# Reading a minibinder interface on a spore cortex-lytic protein

The binder covers a patch of strands and neighbouring loops on a spore cortex-lytic protein from Eubacteriales, where exposed hydrophobic side chains lie beside polar and charged groups. This 63-residue minibinder meets the surface with two helices.

Target sequence: MDAFGTILTRVYTSRAQIPVSGATVAFTQRGAEGRHKLLAVRVTDGNGRTAPVQVSTPDDAASESPGTVEPFAVCDIWAESPGYELLVVENVQIFPNTETIQDLELIPLPEQTDALLPEHPVNIPPQSL

Starting binder: EIIYVEDFSEIFDVALELARKGARNVTFVFEDEADEDEVLFLRRLMKRFGLNVRIYSRRRRRR

The predicted pose of the binder on its target:
């Protein structure tokens, strides 16, 4: 394999497409038996965008002329940010010499649960780390 | 449990399997430096599944 494409993401929430900064976006590939290989992680900037990830494309022996079947790589994208549901987008295709931009909408977790409230003002679990 | 790995890319699958099995703690040991963003993602993701991940690299230190 000696060709590459790139992929970046735009992470947002709600219909107003509010950018989510500080999200971690992982790019993985599946191996045999459904195993996961981590290619890269990027953290979103203030506009909710990740820097590009370069991905090797399979089947690129090519000096092929236009009009041949284009090879592509496949990856899965995991977007994680505290306070949001985990998002996994599977089977994203990445073409050689092409930049792919994947939009990722995160869904907020309910904030009205009191799971984050301390049981008592100083009731912190015994140390351990 | 302590697991030695040569390649950070393999840690993700191992951690997922441990989390699926209900493990609460795991430590991965590397020879090389770990990428800060990859560590952040892995730790935050596994915490959602109840697994605390620790990552050590370059174990030897000048004394």
């Amino acid at each position: 394999m000696d060709a590459f494409g790139t992929i970046l993401t735009r992470v947002y929430t709600s219909r107003a497409q509010i950018p989510v900064s500080g999200a971690t976006v992982a790019f993985t590939q599946r191996g045999a038996e459904g195993r996961h290989k981590l290619l890269a992680v990027r953290v979103t900037d203030g506009n909710g965008r990740t820097a590009p990830v370069q991905v090797s494309t399979p089947d690129d022996a090519a000096s092929e002329s236009p009009g041949t079947v284009e090879p592509f790589a496949v990856c899965d994208i995991w977007a994680e940010s505290p306070g949001y549901e985990l998002l996994v987008v599977e089977n994203v295709q990445i073409f050689p010499n092409t930049e792919t931009i994947q939009d990722l909408e995160l869904i907020p977790l309910p904030e009205q649960t009191d799971a984050l409230l301390p049981e008592h003002p100083v009731n912190i679990p015994p140390q351990s780390l | 449990e302590i697991i030695y790995v040569e390649d950070f890319s393999e840690i993700f699958d191992v951690a997922l399997e441990l989390a699926r099995k209900g493990a609460r703690n795991v430590t991965f040991v590397f020879e090389d430096e770990a990428d800060e963003d990859e560590v952040l993602f892995l730790r935050r993701l596994m915490k959602r599944f109840g697994l605390n991940v620790r990552i050590y690299s370059r174990r030897r230190r000048r004394r």

All structures and binding effects here, however plausible, are computed rather than measured. Each candidate carries substitutions in the binder and is compared with the current lead, initially the starting design.

## 1. Leu16 and Arg44

Binder Leu16 rests on target His36, while Arg44 forms a salt bridge with target Glu80 and hydrogen-bonds to the Gly22 and Glu80 backbones. Does changing Leu16 to Phe and Arg44 to His reduce predicted binding?

Yes, sharply. Phe16 lies against target Trp78, and His44 only grazes Glu80 and Pro82. Histidine's shorter reach may matter, but the two substitutions cannot be separated.

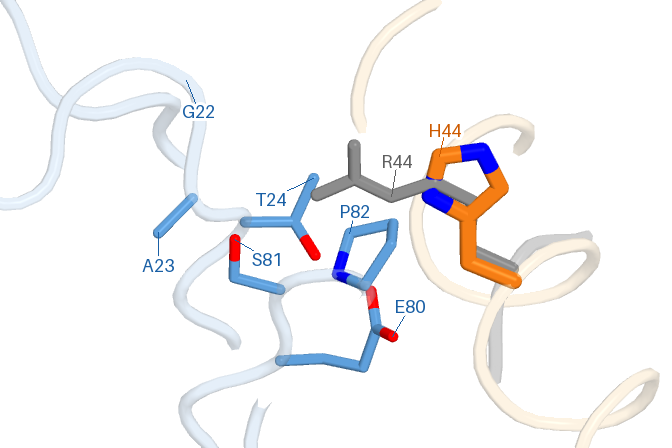
Arg44 to His near target Gly22, Glu80 and Pro82, with the old side chain gray, the new one orange and target residues blue. Throughout, dashed lines are the polar contacts of just the one model drawn; the text goes by what most predictions agree on, which may be fewer bonds.

## 2. Ile2 and Glu38

Binder Ile2 has no lasting target contact, and Glu38 lies against target Leu38 and Val41. Would Ile2 to Val with Glu38 to Thr make predicted binding worse or better?

Neither, so the lead stands. Thr38 keeps both contacts, suggesting that this position can do without a charge. Binder Phe8 loses its contact with target Leu38, and Asp13 a hydrogen bond to target His36, at no evident cost.

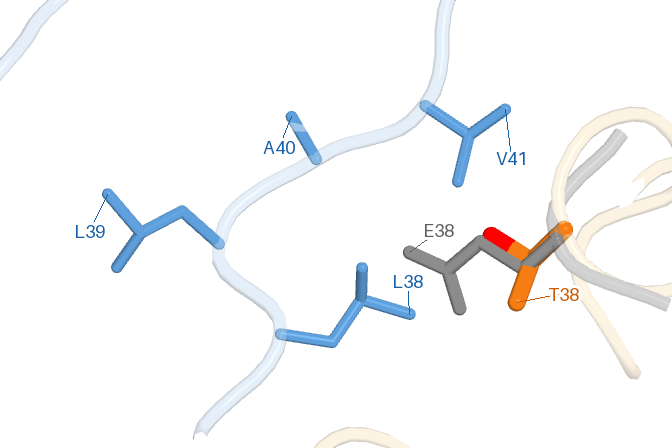
Glu38 to Thr beside target Leu38 and Val41.

## 3. Arg48

Binder Arg48 pairs with target Glu80, touches Leu86 and hydrogen-bonds to the Ser81 and Tyr84 backbones. Imagine changing only Arg48 to Glu. How would predicted affinity compare?

It is far lower. Glu48 brings a negative charge close to target Glu80 and cannot donate those hydrogen bonds. Repulsion and lost bonding probably both contribute.

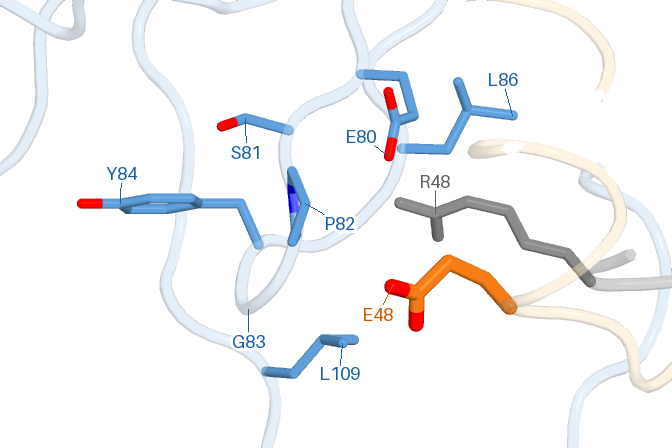
Arg48 to Glu near target Glu80, Ser81, Tyr84 and Leu86.

## 4. Arg48

Does changing Arg48 to Lys, at this same site beside target Glu80, Ser81, Tyr84 and Leu86, reduce predicted binding?

No, it increases it, and this candidate becomes the current lead. Lys48 keeps the salt bridge and both backbone hydrogen bonds but leaves Leu86. Binder Arg44 loses its salt bridge and hydrogen bond to Glu80. Lysine's compact charged tip may suit this polar site, though the contacts alone do not explain the gain.

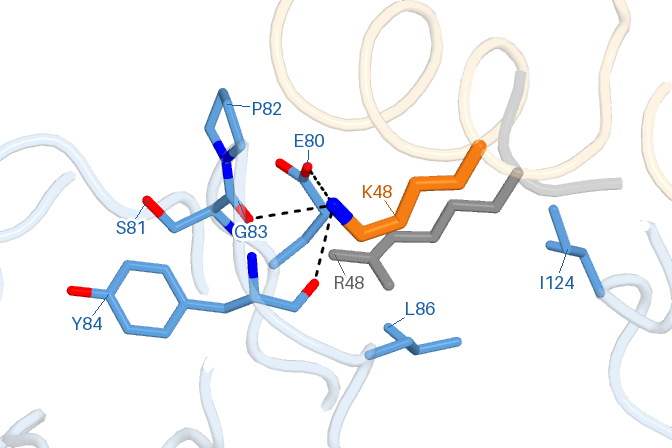
Arg48 to Lys beside target Glu80, Ser81 and Tyr84.

## 5. Phe30 and Arg62

Neither binder Phe30, on the second strand, nor Arg62, in the tail, stays in contact with the target. Would Phe30 to Lys with Arg62 to His make predicted binding worse or better?

Better, and both substitutions join Lys48 in the current lead. Neither new residue makes a steady target contact. An effect on the binder's own fold is possible, but neither can be credited separately.

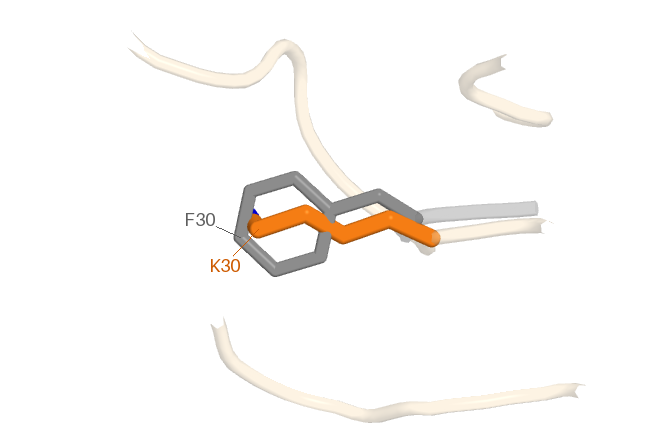
Phe30 to Lys, with no target residue close enough to draw.

## 6. Glu38

Imagine changing only Glu38 to Val, where the binder's second helix meets target Leu38 and Val41. How would predicted affinity compare?

It is lower. Val38 keeps both contacts, while binder Phe8 loses target Leu38. That loss also accompanied the tolerated threonine, so it is an incomplete explanation. This position may prefer some polarity.

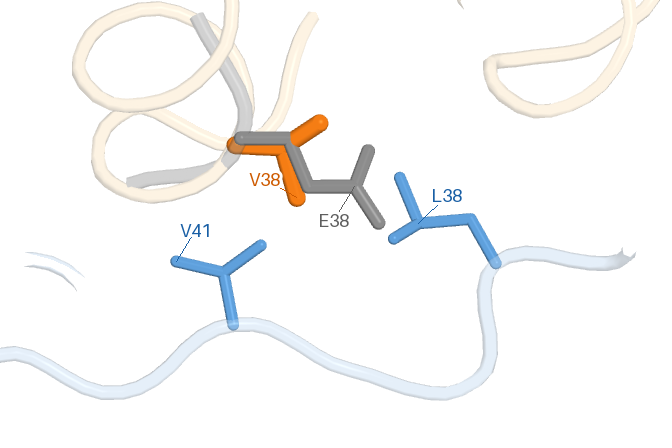
Glu38 to Val beside target Leu38 and Val41.

## 7. Phe12 and Lys48

Binder Phe12 sits against target His36 and Trp78, and Lys48 bonds to target Glu80, Ser81 and Tyr84. Does Phe12 to Met with Lys48 to Tyr reduce predicted binding?

Yes, greatly. Met12 keeps both contacts and adds target Thr28. Tyr48 lies against target Glu80, Glu85 and Leu86 and still bonds to Tyr84, but loses the salt bridge and Ser81 bond. The missing charge is a plausible cause, although methionine may contribute.

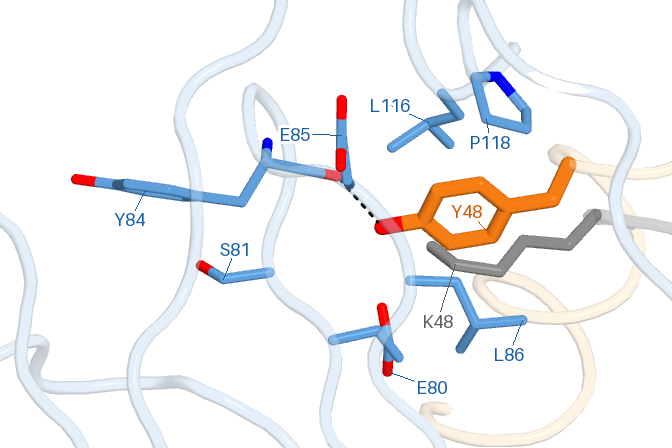
Lys48 to Tyr among target Glu80, Tyr84, Glu85 and Leu86.

## 8. Phe12 and Arg44

Binder Phe12 contacts target His36 and Trp78, while Arg44 bonds to the target's Gly22 backbone and touches Glu80 and Pro82. Would Phe12 to Tyr with Arg44 to Met make predicted binding worse or better?

Much worse. Tyr12 keeps its partners, but Met44 loses the hydrogen bond and settles among target Thr24, Ala26, Trp78, Glu80 and Leu86. The binder shifts, and its Ser9 and Asp13 lose hydrogen bonds. The new packing apparently cannot compensate, whichever substitution is responsible.

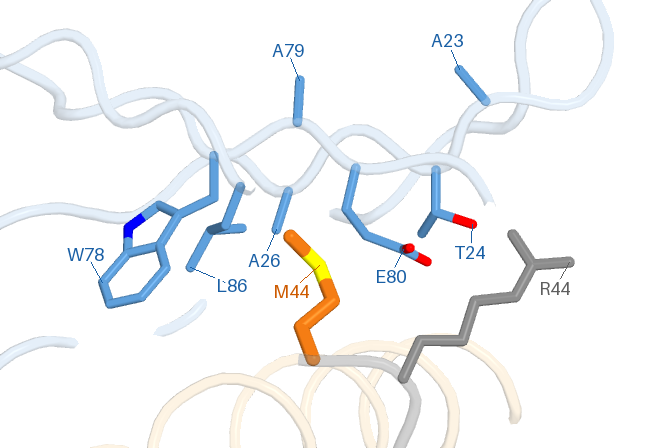
Arg44 to Met near target Thr24, Ala26, Trp78, Glu80 and Leu86.

## 9. Glu38 and Leu42

Binder Glu38 touches target Leu38 and Val41, whereas Leu42 has no persistent target contact. Imagine Glu38 to Thr combined with Leu42 to Phe. How would predicted affinity compare?

It is much lower. Thr38 keeps only Val41, which binder Asp37 no longer touches, and Phe42 gains no target partner. Because threonine was tolerated earlier, suspicion falls on Phe42 crowding the binder's own structure, though this is unconfirmed.

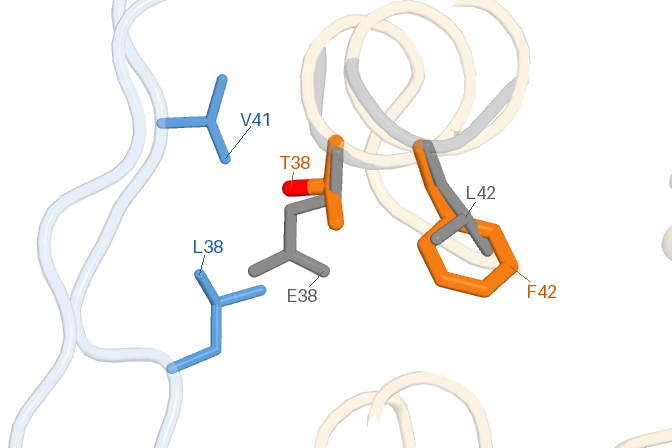
Glu38 to Thr and Leu42 to Phe, with target Leu38 and Val41.

## 10. Phe12 and Glu38

Binder Phe12 meets target His36 and Trp78, and Glu38 meets target Leu38 and Val41. Does Phe12 to Leu with Glu38 to Thr reduce predicted binding?

No, it holds, and the lead is unchanged. Leu12 keeps only His36 and Thr38 only Val41, while binder Phe8 and Asp37 lose contacts too. An aromatic ring therefore seems dispensable at position 12, at least in this pairing.

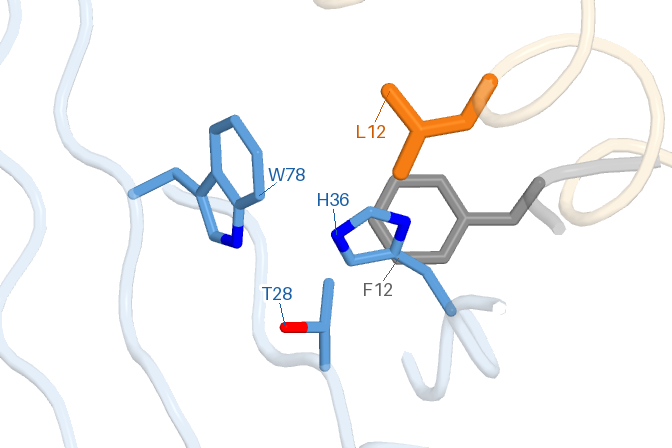
Phe12 to Leu near target Thr28, His36 and Trp78.

## 11. Phe8 and Glu38

Binder Phe8 and Glu38 both lean on target Leu38, and Glu38 also reaches target Val41. Would Phe8 to His with Glu38 to Thr make predicted binding worse or better?

Far worse. His8 scarcely reaches Leu38, and Thr38 keeps only Val41. Binder Ser9 loses its hydrogen bond to the target's Leu38 backbone, and Asp13 loses one to target His36. Threonine's earlier tolerance points toward histidine as the cause.

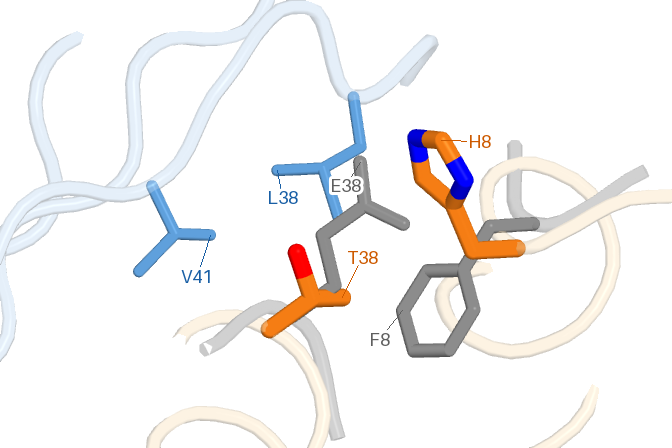
Phe8 to His and Glu38 to Thr beside target Leu38 and Val41.

## 12. Phe8

Imagine changing only Phe8 to His, at the binder's contact with target Leu38. How would predicted affinity compare?

It is far lower, so this substitution suffices on its own. His8 has no steady target contact, and the same Ser9 and Asp13 bonds disappear. Since tolerated candidates also lose the Phe8 contact, the hydrophobic ring may matter chiefly for positioning the first helix.

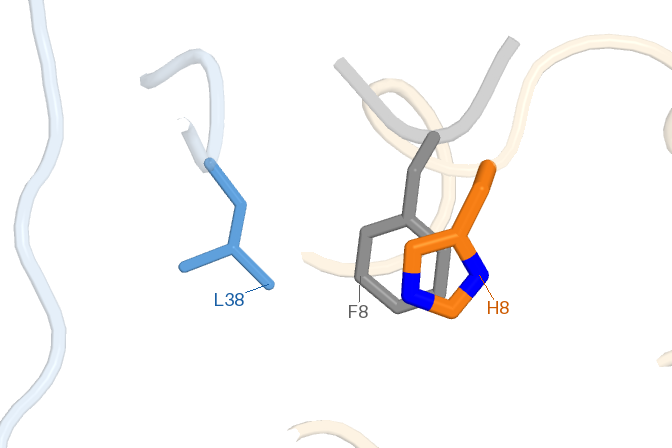
Phe8 to His beside target Leu38.

## 13. Phe12 and Glu38

Binder Phe12 lies on target His36 and Trp78, and Glu38 on target Leu38 and Val41. Does Phe12 to Gln with Glu38 to Ile reduce predicted binding?

Yes, substantially, and the binder moves on the target. Gln12 retains only Trp78, while Ile38 keeps both partners. Glutamine may be too polar for its site, and isoleucine may share valine's drawback.

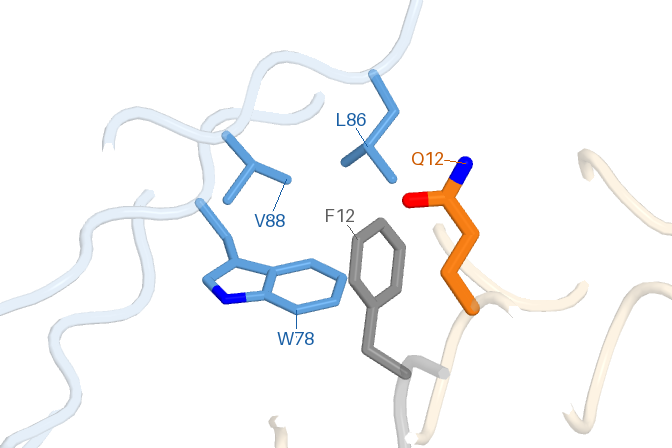
Phe12 to Gln near target Trp78, Leu86 and Val88, with the old binder laid onto the new pose.

## 14. Phe41

Binder Phe41 spans target Thr24, Ala26, Val41, Trp78 and Glu80. Would Phe41 to Ile make predicted binding worse or better?

Much worse. Ile41 touches target Thr24, Val41 and Val43 but loses Ala26, Trp78 and Glu80. The binder shifts, shedding hydrogen bonds from its first helix. A short, branched side chain probably cannot cover the surface that the flat ring fills.

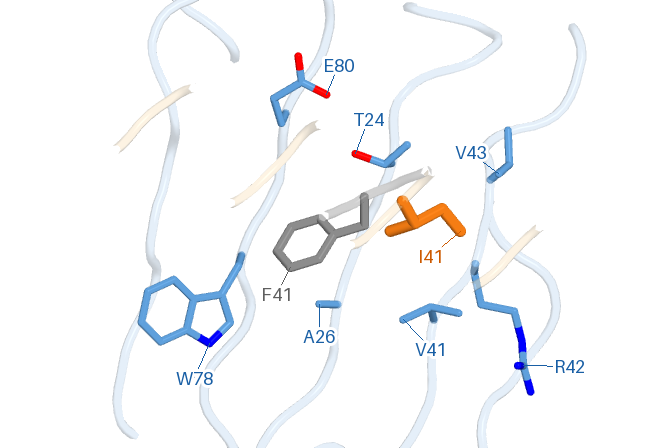
Phe41 to Ile among target Thr24, Ala26, Val41, Val43, Trp78 and Glu80.

## 15. Asp13 and Lys48

Binder Asp13 touches target Arg35 and hydrogen-bonds to His36 through both its side chain and backbone. Lys48 bonds to target Glu80, Ser81 and Tyr84. Imagine Asp13 to Asn with Lys48 to Arg. How would predicted affinity compare?

It is roughly unchanged, and the lead stays. Asn13 keeps the packing and backbone bond, while Arg48 preserves lysine's bonds and adds target Leu86. Both seem to retain the essential chemistry, though opposing effects could be cancelling.

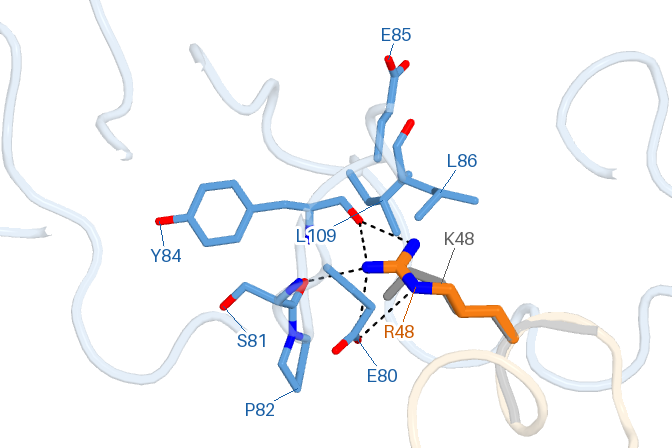
Lys48 to Arg beside target Glu80, Ser81, Tyr84 and Leu86, with the old binder laid onto the new pose.

## 16. Met46

Binder Met46, in the second helix, makes no regular target contact. Does Met46 to Gly reduce predicted binding?

Yes. Gly46 also lacks target contacts, but binder Leu45 loses target Trp78 as Lys48 gains target Leu86. Glycine favors helices poorly and may loosen the support for these neighbours.

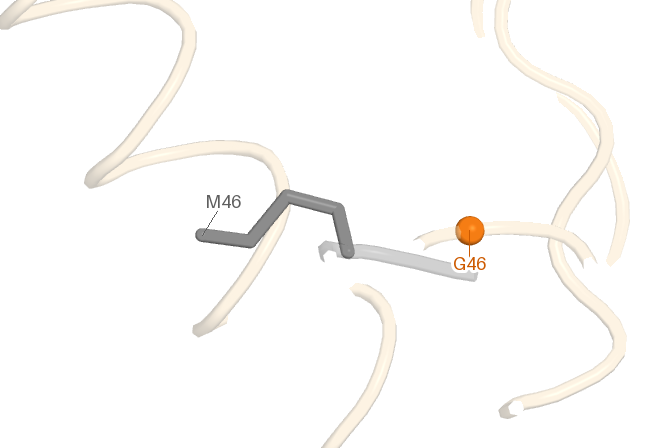
Met46 to Gly, with no target residue near enough to draw.

## 17. Phe12

Binder Phe12 rests against target His36 and Trp78. Would Phe12 to Trp make predicted binding worse or better?

Far worse, even though Trp12 keeps both partners and adds target Ala26, Thr28 and Leu38. The contacts do not explain the decline, but the larger ring may be too bulky to sit comfortably.

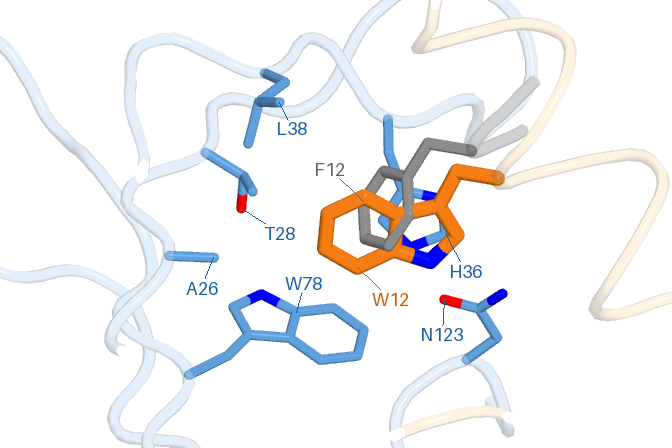
Phe12 to Trp among target Ala26, Thr28, His36, Leu38 and Trp78.

## The final design and what the target favors

The best design is candidate 5, carrying Arg48 to Lys, Phe30 to Lys and Arg62 to His. Its predicted binding is far better than the starting design's, and its interface is modelled with confidence.

Final binder: EIIYVEDFSEIFDVALELARKGARNVTFVKEDEADEDEVLFLRRLMKKFGLNVRIYSRRRRHR

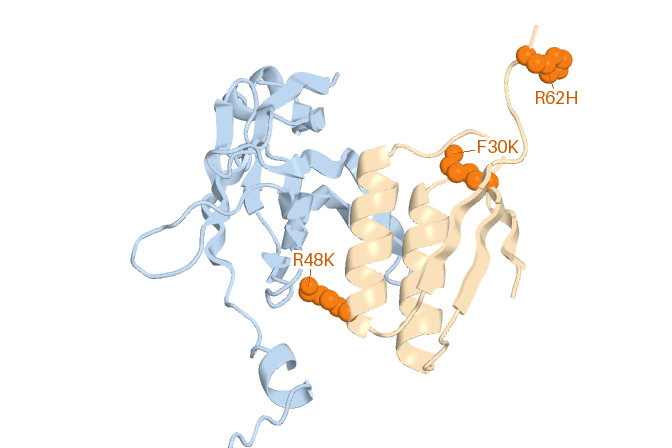
The final complex, with the target pale blue, the binder pale orange and side chains that differ from the start as orange spheres.

The predictions favor a hydrophobic centre, with binder Phe41 spanning target Ala26, Val41 and Trp78, Leu45 beside Trp78 and Leu86, and Phe8 near target Leu38. Position 12 suits a medium-sized hydrophobic residue against target His36, either phenylalanine or, in the pairing tried, leucine.

Around that centre, they favor a positive hydrogen-bond donor at position 48 for target Glu80 and the Ser81 and Tyr84 backbones, with lysine ahead in the direct comparison. Arg44 is worth retaining, although its replacements were tried only in pairs. Position 13 appears to accept aspartate or asparagine, and position 38 glutamate or threonine.

They disfavor histidine at 8, tryptophan at 12, valine at 38, isoleucine at 41, glycine at 46 and a negative charge at 48. Extra contacts alone do not assure stronger predicted binding, and residues away from the target still matter.